# Redesigning an antibody against endoribonuclease L-PSP

The target is endoribonuclease L-PSP from Alphaproteobacteria. The site combines helical surfaces, neighboring loops and the end of the chain.

Target sequence: MTAPPLSASRCADSLVFTSGQLARGDDGEIVPGGIEAQAERALANLVRVLASEGCTPRDVVKVTAWLTDARHGAAFNAAYVRVFGDPYPARSTVVSALLAPDALVEVEAVAKRP

Starting antibody Fv: VH: QVQLVQSGAEVKKPGASVKVSCKAFGYTDIGHFSHWVRQAPGQGLEWVGWILLLFDIANYAQKFQGRVTMTRDTSISTAYMELSRLRSDDTAVYYCARDEYDRETGKLGVYWGQGTMVTVSS VL: DIQMTQSPSSVSASVGDRVTIACRASQSVSNFLNWYQQRPGKAPQLLIYAADKLQSGVPSRFSGSGSGTDFTLTINSLQPEDFATYYCQQHYSVSRTFGGGTKLEIK

Here is the predicted structure of the unmutated complex.
């Protein structure tokens, strides 16, 4: 079995770039429960990658999110607000198909190490 | 006006566990790391680990893996460190510290508790 | 873990002297280096962050320099209140580490 050709994160000077995070549970599968559960899990996975580089959500300067449907925006925002708080990172959010089956959201971040 | 107040001194026997608390006053942002640092008598500072209070995510120094657990109760802005299977060389003052990074100004704040003496004696 | 080596372990100096304390990392830590001052019986206090930036309220006689592996804390015109132990600390890695400390004693 070949690992995917990506790193969970890479650093350039003080900047940390994460890979896109899906709502994968401990078993590697997309969690059940629709967009509310997936947004919460994808953002938690993102925070874990940031923490492995010594960053918190307060260090994030840019977020990019891909949603499979525009109707998922409100649920994603509710989870997003609980994680980041004011002042918020810059953000891009777009509708796109995702490569993983059953995935409704993918999210990545750029952070500045303090 | 952030103030970190730690629980009182503990005397323990080898093999026991200790749990130290660190409560923040005047501080409501749980999105920063909460650290634990210890100092044995006459010795230097030693980082034990951190916990991110917003999430139950912690990282421990390799030396303490398997013996330390850091937890939190965000409703009372309190971090905890529990150290198990205590040895005499765990005798130290245990400090909590919290980072606060201002992304807009680039300023770093670090706030320290008063320290908690843990004595492990046979 | 990134090992931090401080030198000297202690120094004795007179009021008005210039004192220099060195800190060396086992691998590059870029500018992710803090200096702490610890007075006897007190918790440490942040003195310098990002290798060369003074924390608010720190007198200008303190300065930090360096990047990568070699760092220096300098105290110009030493004052009686400066006797303390000084620690460098890297936070480049997730596992943070302190130097062994430098005890500054006033003659």
């Amino acid at each position: 079995m070949t690992a995917p050709p990506l790193s969970a994160s890479r650093c350039a000077d003080s900047l940390v770039f994460t890979s896109g995070q899906l709502a994968r549970g401990d078993d590697g599968e997309i969690v059940p429960g629709g967009i509310e559960a997936q947004a919460e899990r994808a953002l938690a996975n993102l925070v874990r990658v940031l923490a492995s580089e010594g960053c918190t959500p307060r260090d994030v300067v840019k977020v990019t999110a891909w949603l499979t449907d525009a109707r998922h925006g409100a649920a994603f925002n509710a989870a997003y607000v609980r994680v980041f708080g004011d002042p918020y990172p810059a953000r891009s959010t777009v509708v796109s198909a995702l490569l993983a089956p059953d995935a409704l959201v993918e999210v990545e971040a750029v952070a500045k190490r303090p | 006006q952030v103030q970190l107040v730690q629980s009182g001194a503990e005397v323990k026997k080898p093999g026991a566990s200790v749990k130290v608390s660190c409560k923040a006053f005047g501080y409501t942002d749980i999105g920063h790391f909460s650290h634990w640092v210890r100092q044995a008598p006459g010795q230097g500072l030693e980082w034990v680990g951190w916990i991110l209070l917003l999430f139950d995510i912690a990282n421990y120094a390799q030396k303490f893996q398997g013996r330390v657990t850091m937890t939190r109760d965000t409703s009372i802005s309190t971090a905890y460190m529990e150290l198990s299977r205590l040895r005499s060389d765990d005798t130290a003052v245990y400090y909590c510290a919290r980072d606060e990074y201002d992304r807009e100004t680039g300023k770093l704040g670090v706030y320290w508790g008063q320290g908690t003496m843990v004595t492990v004696s046979s | 873990d990134i090992q931090m080596t401080q030198s000297p372990s202690s120094v004795s100096a007179s009021v008005g002297d210039r004192v220099t304390i060195a800190c060396r990392a086992s691998q590059s830590v870029s500018n992710f280096l803090n200096w702490y001052q610890q007075r006897p019986g007190k918790a440490p206090q942040l003195l310098i962050y990002a290798a060369d930036k003074l924390q608010s309220g720190v007198p200008s006689r303190f300065s930090g320099s360096g990047s990568g592996t070699d760092f220096t804390l300098t105290i110009n015109s030493l004052q009686p209140e400066d006797f303390a132990t000084y620690y460098c600390q890297q936070h480049y890695s997730v596992s943070r580490t302190f130097g062994g400390g430098t005890k500054l004693e006033i003659k």

Binder residues are marked VH or VL, and unmarked residues belong to the target. Numbering runs sequentially along each chain rather than following an antibody scheme. All structures and outcomes here are computed, and none has been checked by experiment.

## Round 1

Problem: VH F55L and VH I57Y shift an aromatic ring along CDR-H2. Does its placement matter?

Solution: The pair ranks about level with the start, which remains the incumbent. Leucine at VH 55 keeps A44 and V47 but trades V83 for R48. Tyrosine at VH 57 keeps R48 and trades V47 for A51, which VH F33 now also reaches. This largely nonpolar patch seems to accept either arrangement.

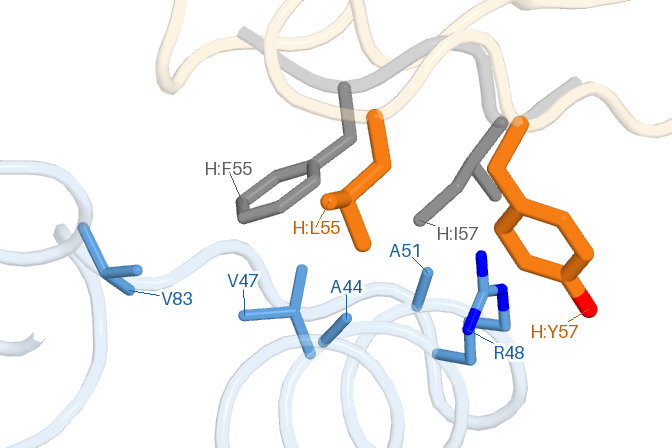
VH F55L and VH I57Y near A44, V47, R48, A51 and V83, with old side chains gray, new ones orange and target residues blue. The close-ups each come from a single predicted structure, whose polar contacts are dashed; only those that persist from model to model count as bonds in the text.

## Round 2

Problem: VH R103D reverses a charge in CDR-H3, and VL H91S shortens a side chain in CDR-L3. What follows?

Solution: The design ranks far worse and is dropped. VH R103 had hydrogen-bonded to the backbone of R58, V60 and P87, while VL H91 grazed R113 and P114. Aspartate cannot donate such bonds, but the variant has no reliable modeled pose, and either swap could be responsible.

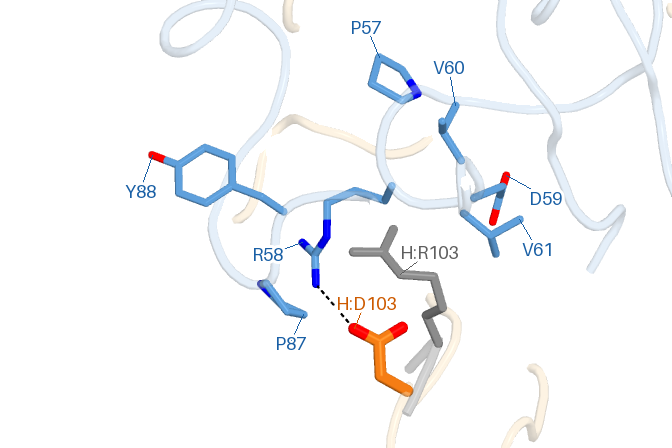
VH R103D near R58, D59, V60 and P87.

## Round 3

Problem: What happens when VH E104M replaces a CDR-H3 acid with a nonpolar side chain?

Solution: The ranking hardly moves, and the incumbent stays. Glutamate only brushes P87 and methionine finds no lasting partner, suggesting that this position contributes little.

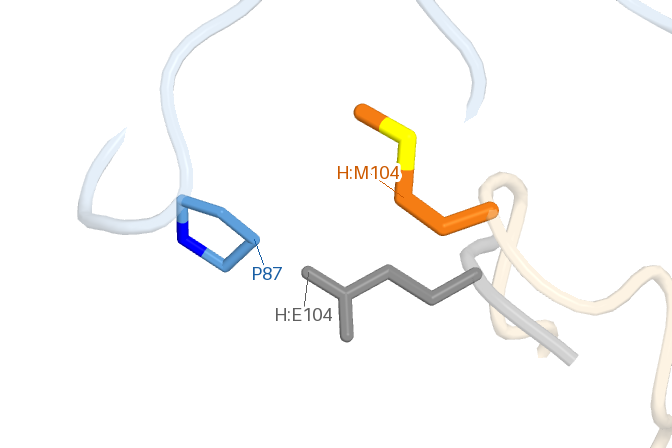
VH E104M beside P87.

## Round 4

Problem: VH D29E and VH G31H enlarge two CDR-H1 residues. How does the design fare?

Solution: It scores about the same, so neither swap is kept. Either acid at VH 29 forms a salt bridge with R58. Histidine retains glycine's backbone hydrogen bond to T56, rests against R58, V83 and F84, and bonds to the V83 backbone. However, VH R103 now sits near the similarly positive R58, which may offset those additions.

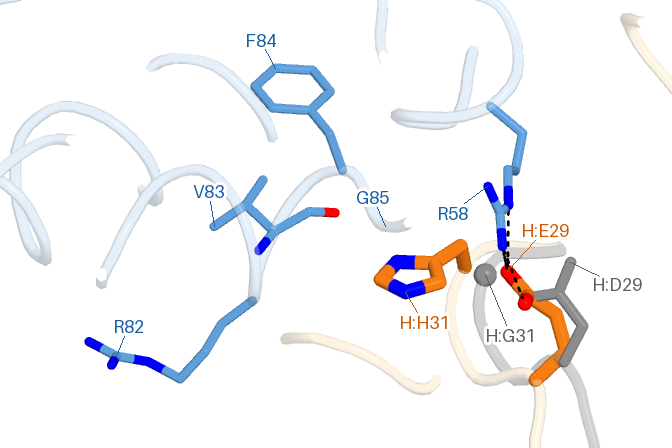
VH G31H and VH D29E near R58, V83 and F84.

## Round 5

Problem: VH Y101K exchanges a CDR-H3 ring for a flexible, positive side chain. Which way does the ranking go?

Solution: The variant ranks better and becomes the incumbent. Tyrosine had leaned on P114, whereas lysine has no consistent contact in this model. VH R103 also loses its bond to the V60 backbone. The contacts do not explain the gain.

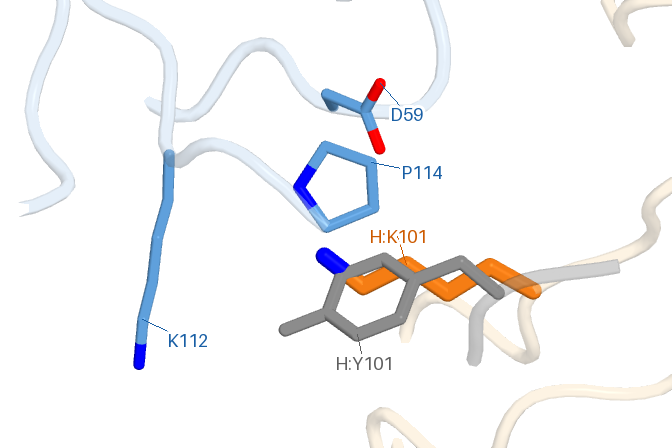
VH Y101K with D59, K112 and P114.

## Round 6

Problem: With VH K101 in place, what comes of pairing VH R103E with VL H91S?

Solution: The pair underperforms in silico and is set aside. VH R103 by now only skims G85 and P87, and glutamate settles against P87. VL H91, however, hydrogen-bonds to the P114 backbone, while serine merely grazes R113. Serine may be too short to make that bond, though the charge reversal could also contribute.

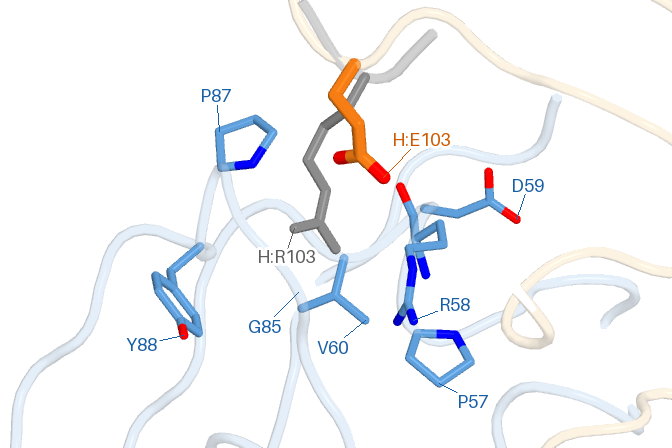
VH R103E near R58, D59, G85 and P87.

## Round 7

Problem: VH G31R puts arginine in CDR-H1, and VH T105H puts histidine in CDR-H3. What is their joint effect?

Solution: They are predicted to stabilize the complex, and both are carried forward. Arginine preserves the backbone bond to T56, lies against R58 and F84, and hydrogen-bonds to the backbone of R82, V83 and F84. Carbonyls exposed at a helix end suit a positive donor, perhaps outweighing the like charge of R58 and its lost packing with VH D29. Histidine in round 4 made only one of those three bonds.

Neither residue at VH 105 holds a target contact, so arginine is the likelier contributor, although it is never tested alone.

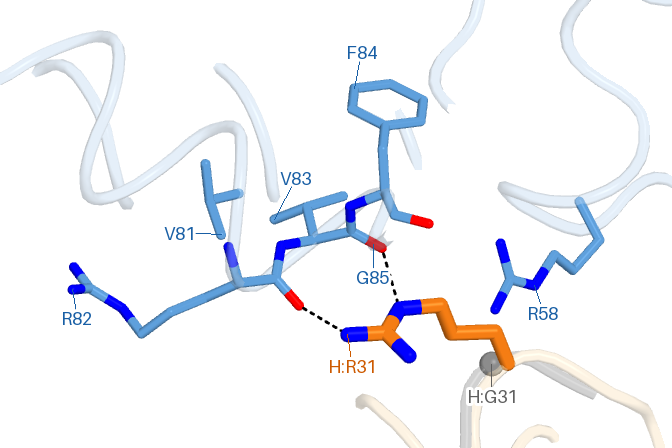
VH G31R near R58, R82, V83 and F84.

## Round 8

Problem: In CDR-H1, VH D29W adds an aromatic side chain and VH F33Q removes one. How does the exchange rank?

Solution: It scores far below the incumbent and is discarded. Tryptophan cannot reproduce the salt bridge from VH D29 to R58. Polar glutamine may also be a poor substitute for the ring covering G54, C55 and T56. No dependable pose emerges, so both explanations are inferences.

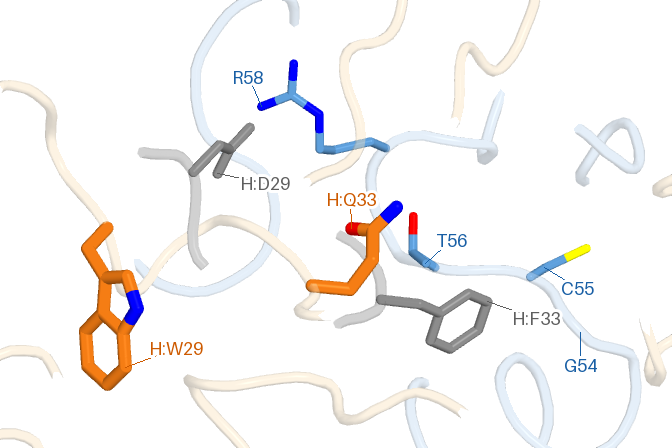
VH F33Q and VH D29W with G54, C55, T56 and R58.

## Round 9

Problem: VH F33L keeps that position nonpolar, while VL V94R adds a charge to CDR-L3. What results?

Solution: This design ranks far worse, leaving the incumbent in place. VH F33 had covered G54 through T56, and VL V94 had rested on E53. Arginine might seem a natural partner for that acid, but the variant cannot be placed with confidence. Losing the flat ring, crowding at VL 94, or both could be the cause.

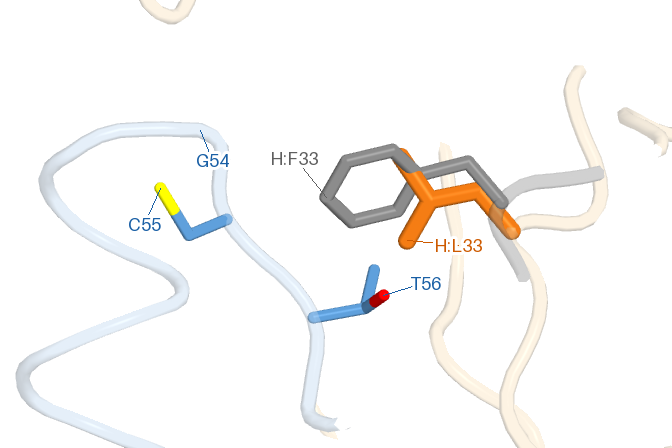
VH F33L beside G54, C55 and T56.

## Round 10

Problem: VH E104D shortens a CDR-H3 acid by one carbon. Does it register?

Solution: The result is essentially a tie, and glutamate stays. Neither acid engages the target steadily, consistent with the indifference to methionine in round 3.

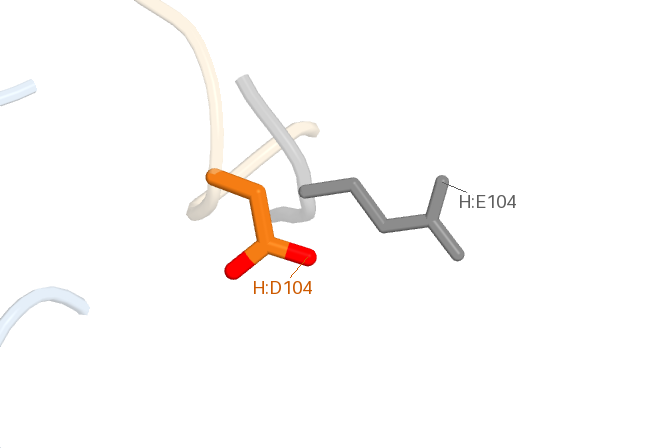
VH E104D, with the old binder overlaid on the new pose and no target residue close enough to draw.

## Round 11

Problem: What happens when VH G106T and VH G109L give side chains to two CDR-H3 glycines?

Solution: The variant outperforms the incumbent in silico and replaces it. Glycine at VH 106 scarcely reached P114. Threonine, with both a methyl and a hydroxyl, fits against that proline and hydrogen-bonds to D59. VH 109 has no lasting target contact before or after, but leucine might influence loop shape, so the credit stays with the pair.

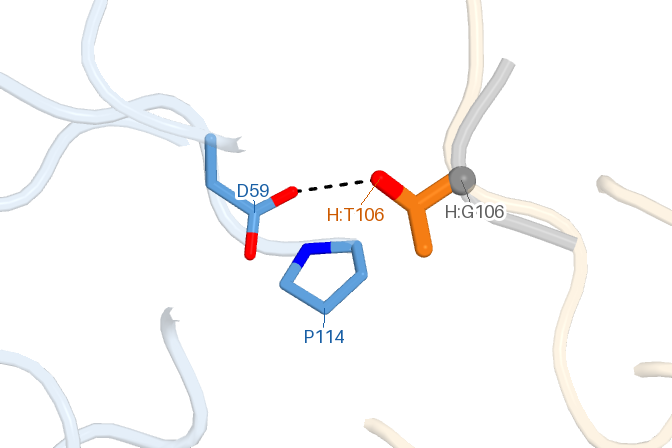
VH G106T with D59 and P114.

## Round 12

Problem: VH L54I moves a side-chain branch in CDR-H2, and VL H91D puts an acid in CDR-L3. How do they compare with the incumbent?

Solution: They score below it and are not kept. Isoleucine touches V83 as leucine did, but aspartate loses histidine's bond to the P114 backbone. Also gone are the VH D29 salt bridge and the VH R31 bonds to R82 and V83. New hydrogen bonds from VH H32 and VH K101 to R58, and contact between VH F55 and L43, apparently fail to compensate.

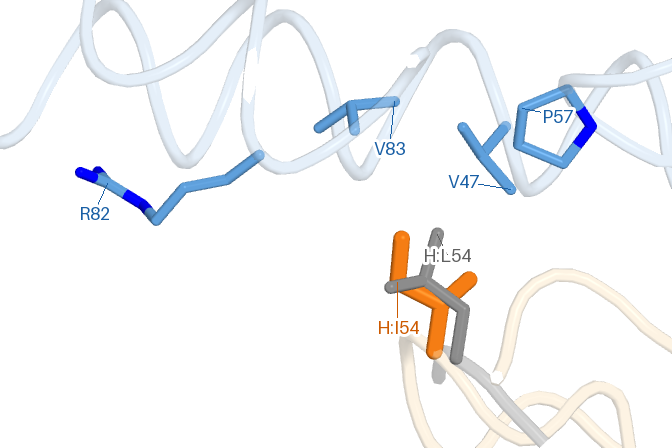
VH L54I near V47, P57, R82 and V83.

## Round 13

Problem: VH D99Q neutralizes an acid at the base of CDR-H3. What does that do?

Solution: The swap is predicted to destabilize the complex, so aspartate remains. Neither residue makes steady contact with the target. Yet VH T106 and VH L108 leave P114, VH K107 moves onto it, and VL F32 leaves R113. The aspartate may therefore help position the loop.

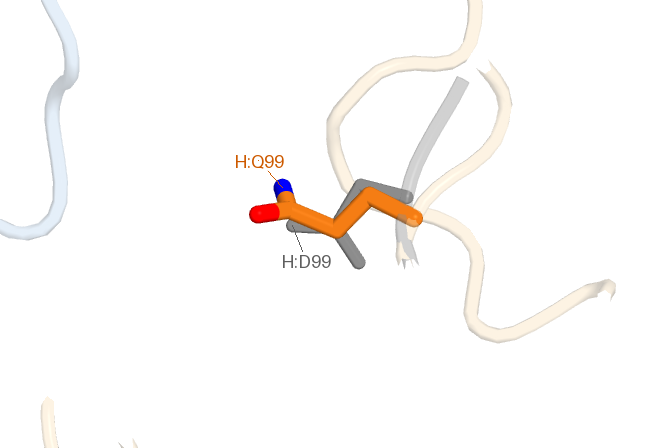
VH D99Q, with no target residue near enough to show.

## Round 14

Problem: VL F32N replaces a CDR-L1 ring with a small amide. Where does it rank?

Solution: It ranks worse, and phenylalanine is retained. The ring spans S14, R113 and P114, whereas asparagine only brushes P114. That proline gains VH K107 but loses VH T106, VH L108 and its bond with VL H91. The broad ring probably helps organize this whole cluster.

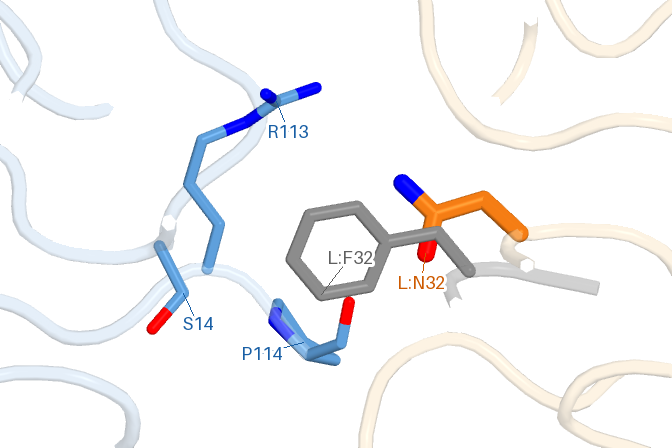
VL F32N beside S14, R113 and P114.

## The resulting design

The best design comes from round 11 and ranks far better than the start. It carries VH G31R, VH Y101K, VH T105H, VH G106T and VH G109L.

Final sequence: VH: QVQLVQSGAEVKKPGASVKVSCKAFGYTDIRHFSHWVRQAPGQGLEWVGWILLLFDIANYAQKFQGRVTMTRDTSISTAYMELSRLRSDDTAVYYCARDEKDREHTKLLVYWGQGTMVTVSS VL: DIQMTQSPSSVSASVGDRVTIACRASQSVSNFLNWYQQRPGKAPQLLIYAADKLQSGVPSRFSGSGSGTDFTLTINSLQPEDFATYYCQQHYSVSRTFGGGTKLEIK

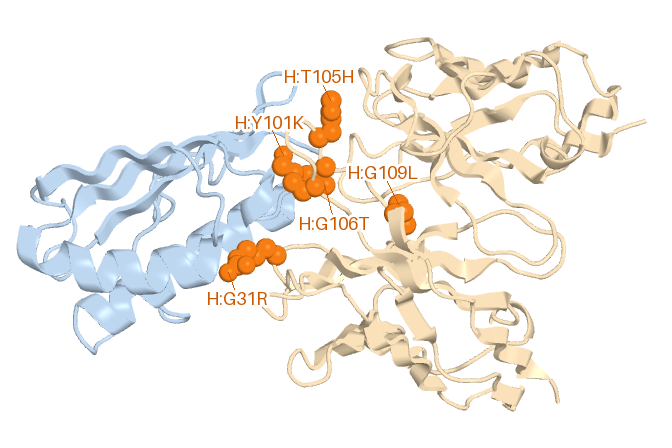
The final complex, with the target pale blue, the binder pale orange and side chains that differ from the start as orange spheres.

## What this target wants

Around R113 and P114, the predictions favor an aromatic ring at VL 32, supported by a single swap. Paired swaps suggest histidine at VL 91 for the P114 backbone and threonine at VH 106 to reach both P114 and D59.

Around R58 and the nearby helix end, they favor an acid at VH 29 and arginine at VH 31, with phenylalanine at VH 33 over G54 through T56. These preferences also rest on paired swaps. Lysine is preferred to tyrosine at VH 101 and lies against R58 in the final model.

Nonpolar CDR-H2 residues cover A44, V47, A51 and V83, with some latitude at VH 55 and VH 57. VH 104 tolerates both swaps tried.

The predictions discourage a small amide at VL 32 and glutamine in place of VH D99, even though that acid has no steady target contact. They also disfavor every tested pair that removes VH F33 or VL H91, including those that put arginine at VL 94 or an acid at VH 103.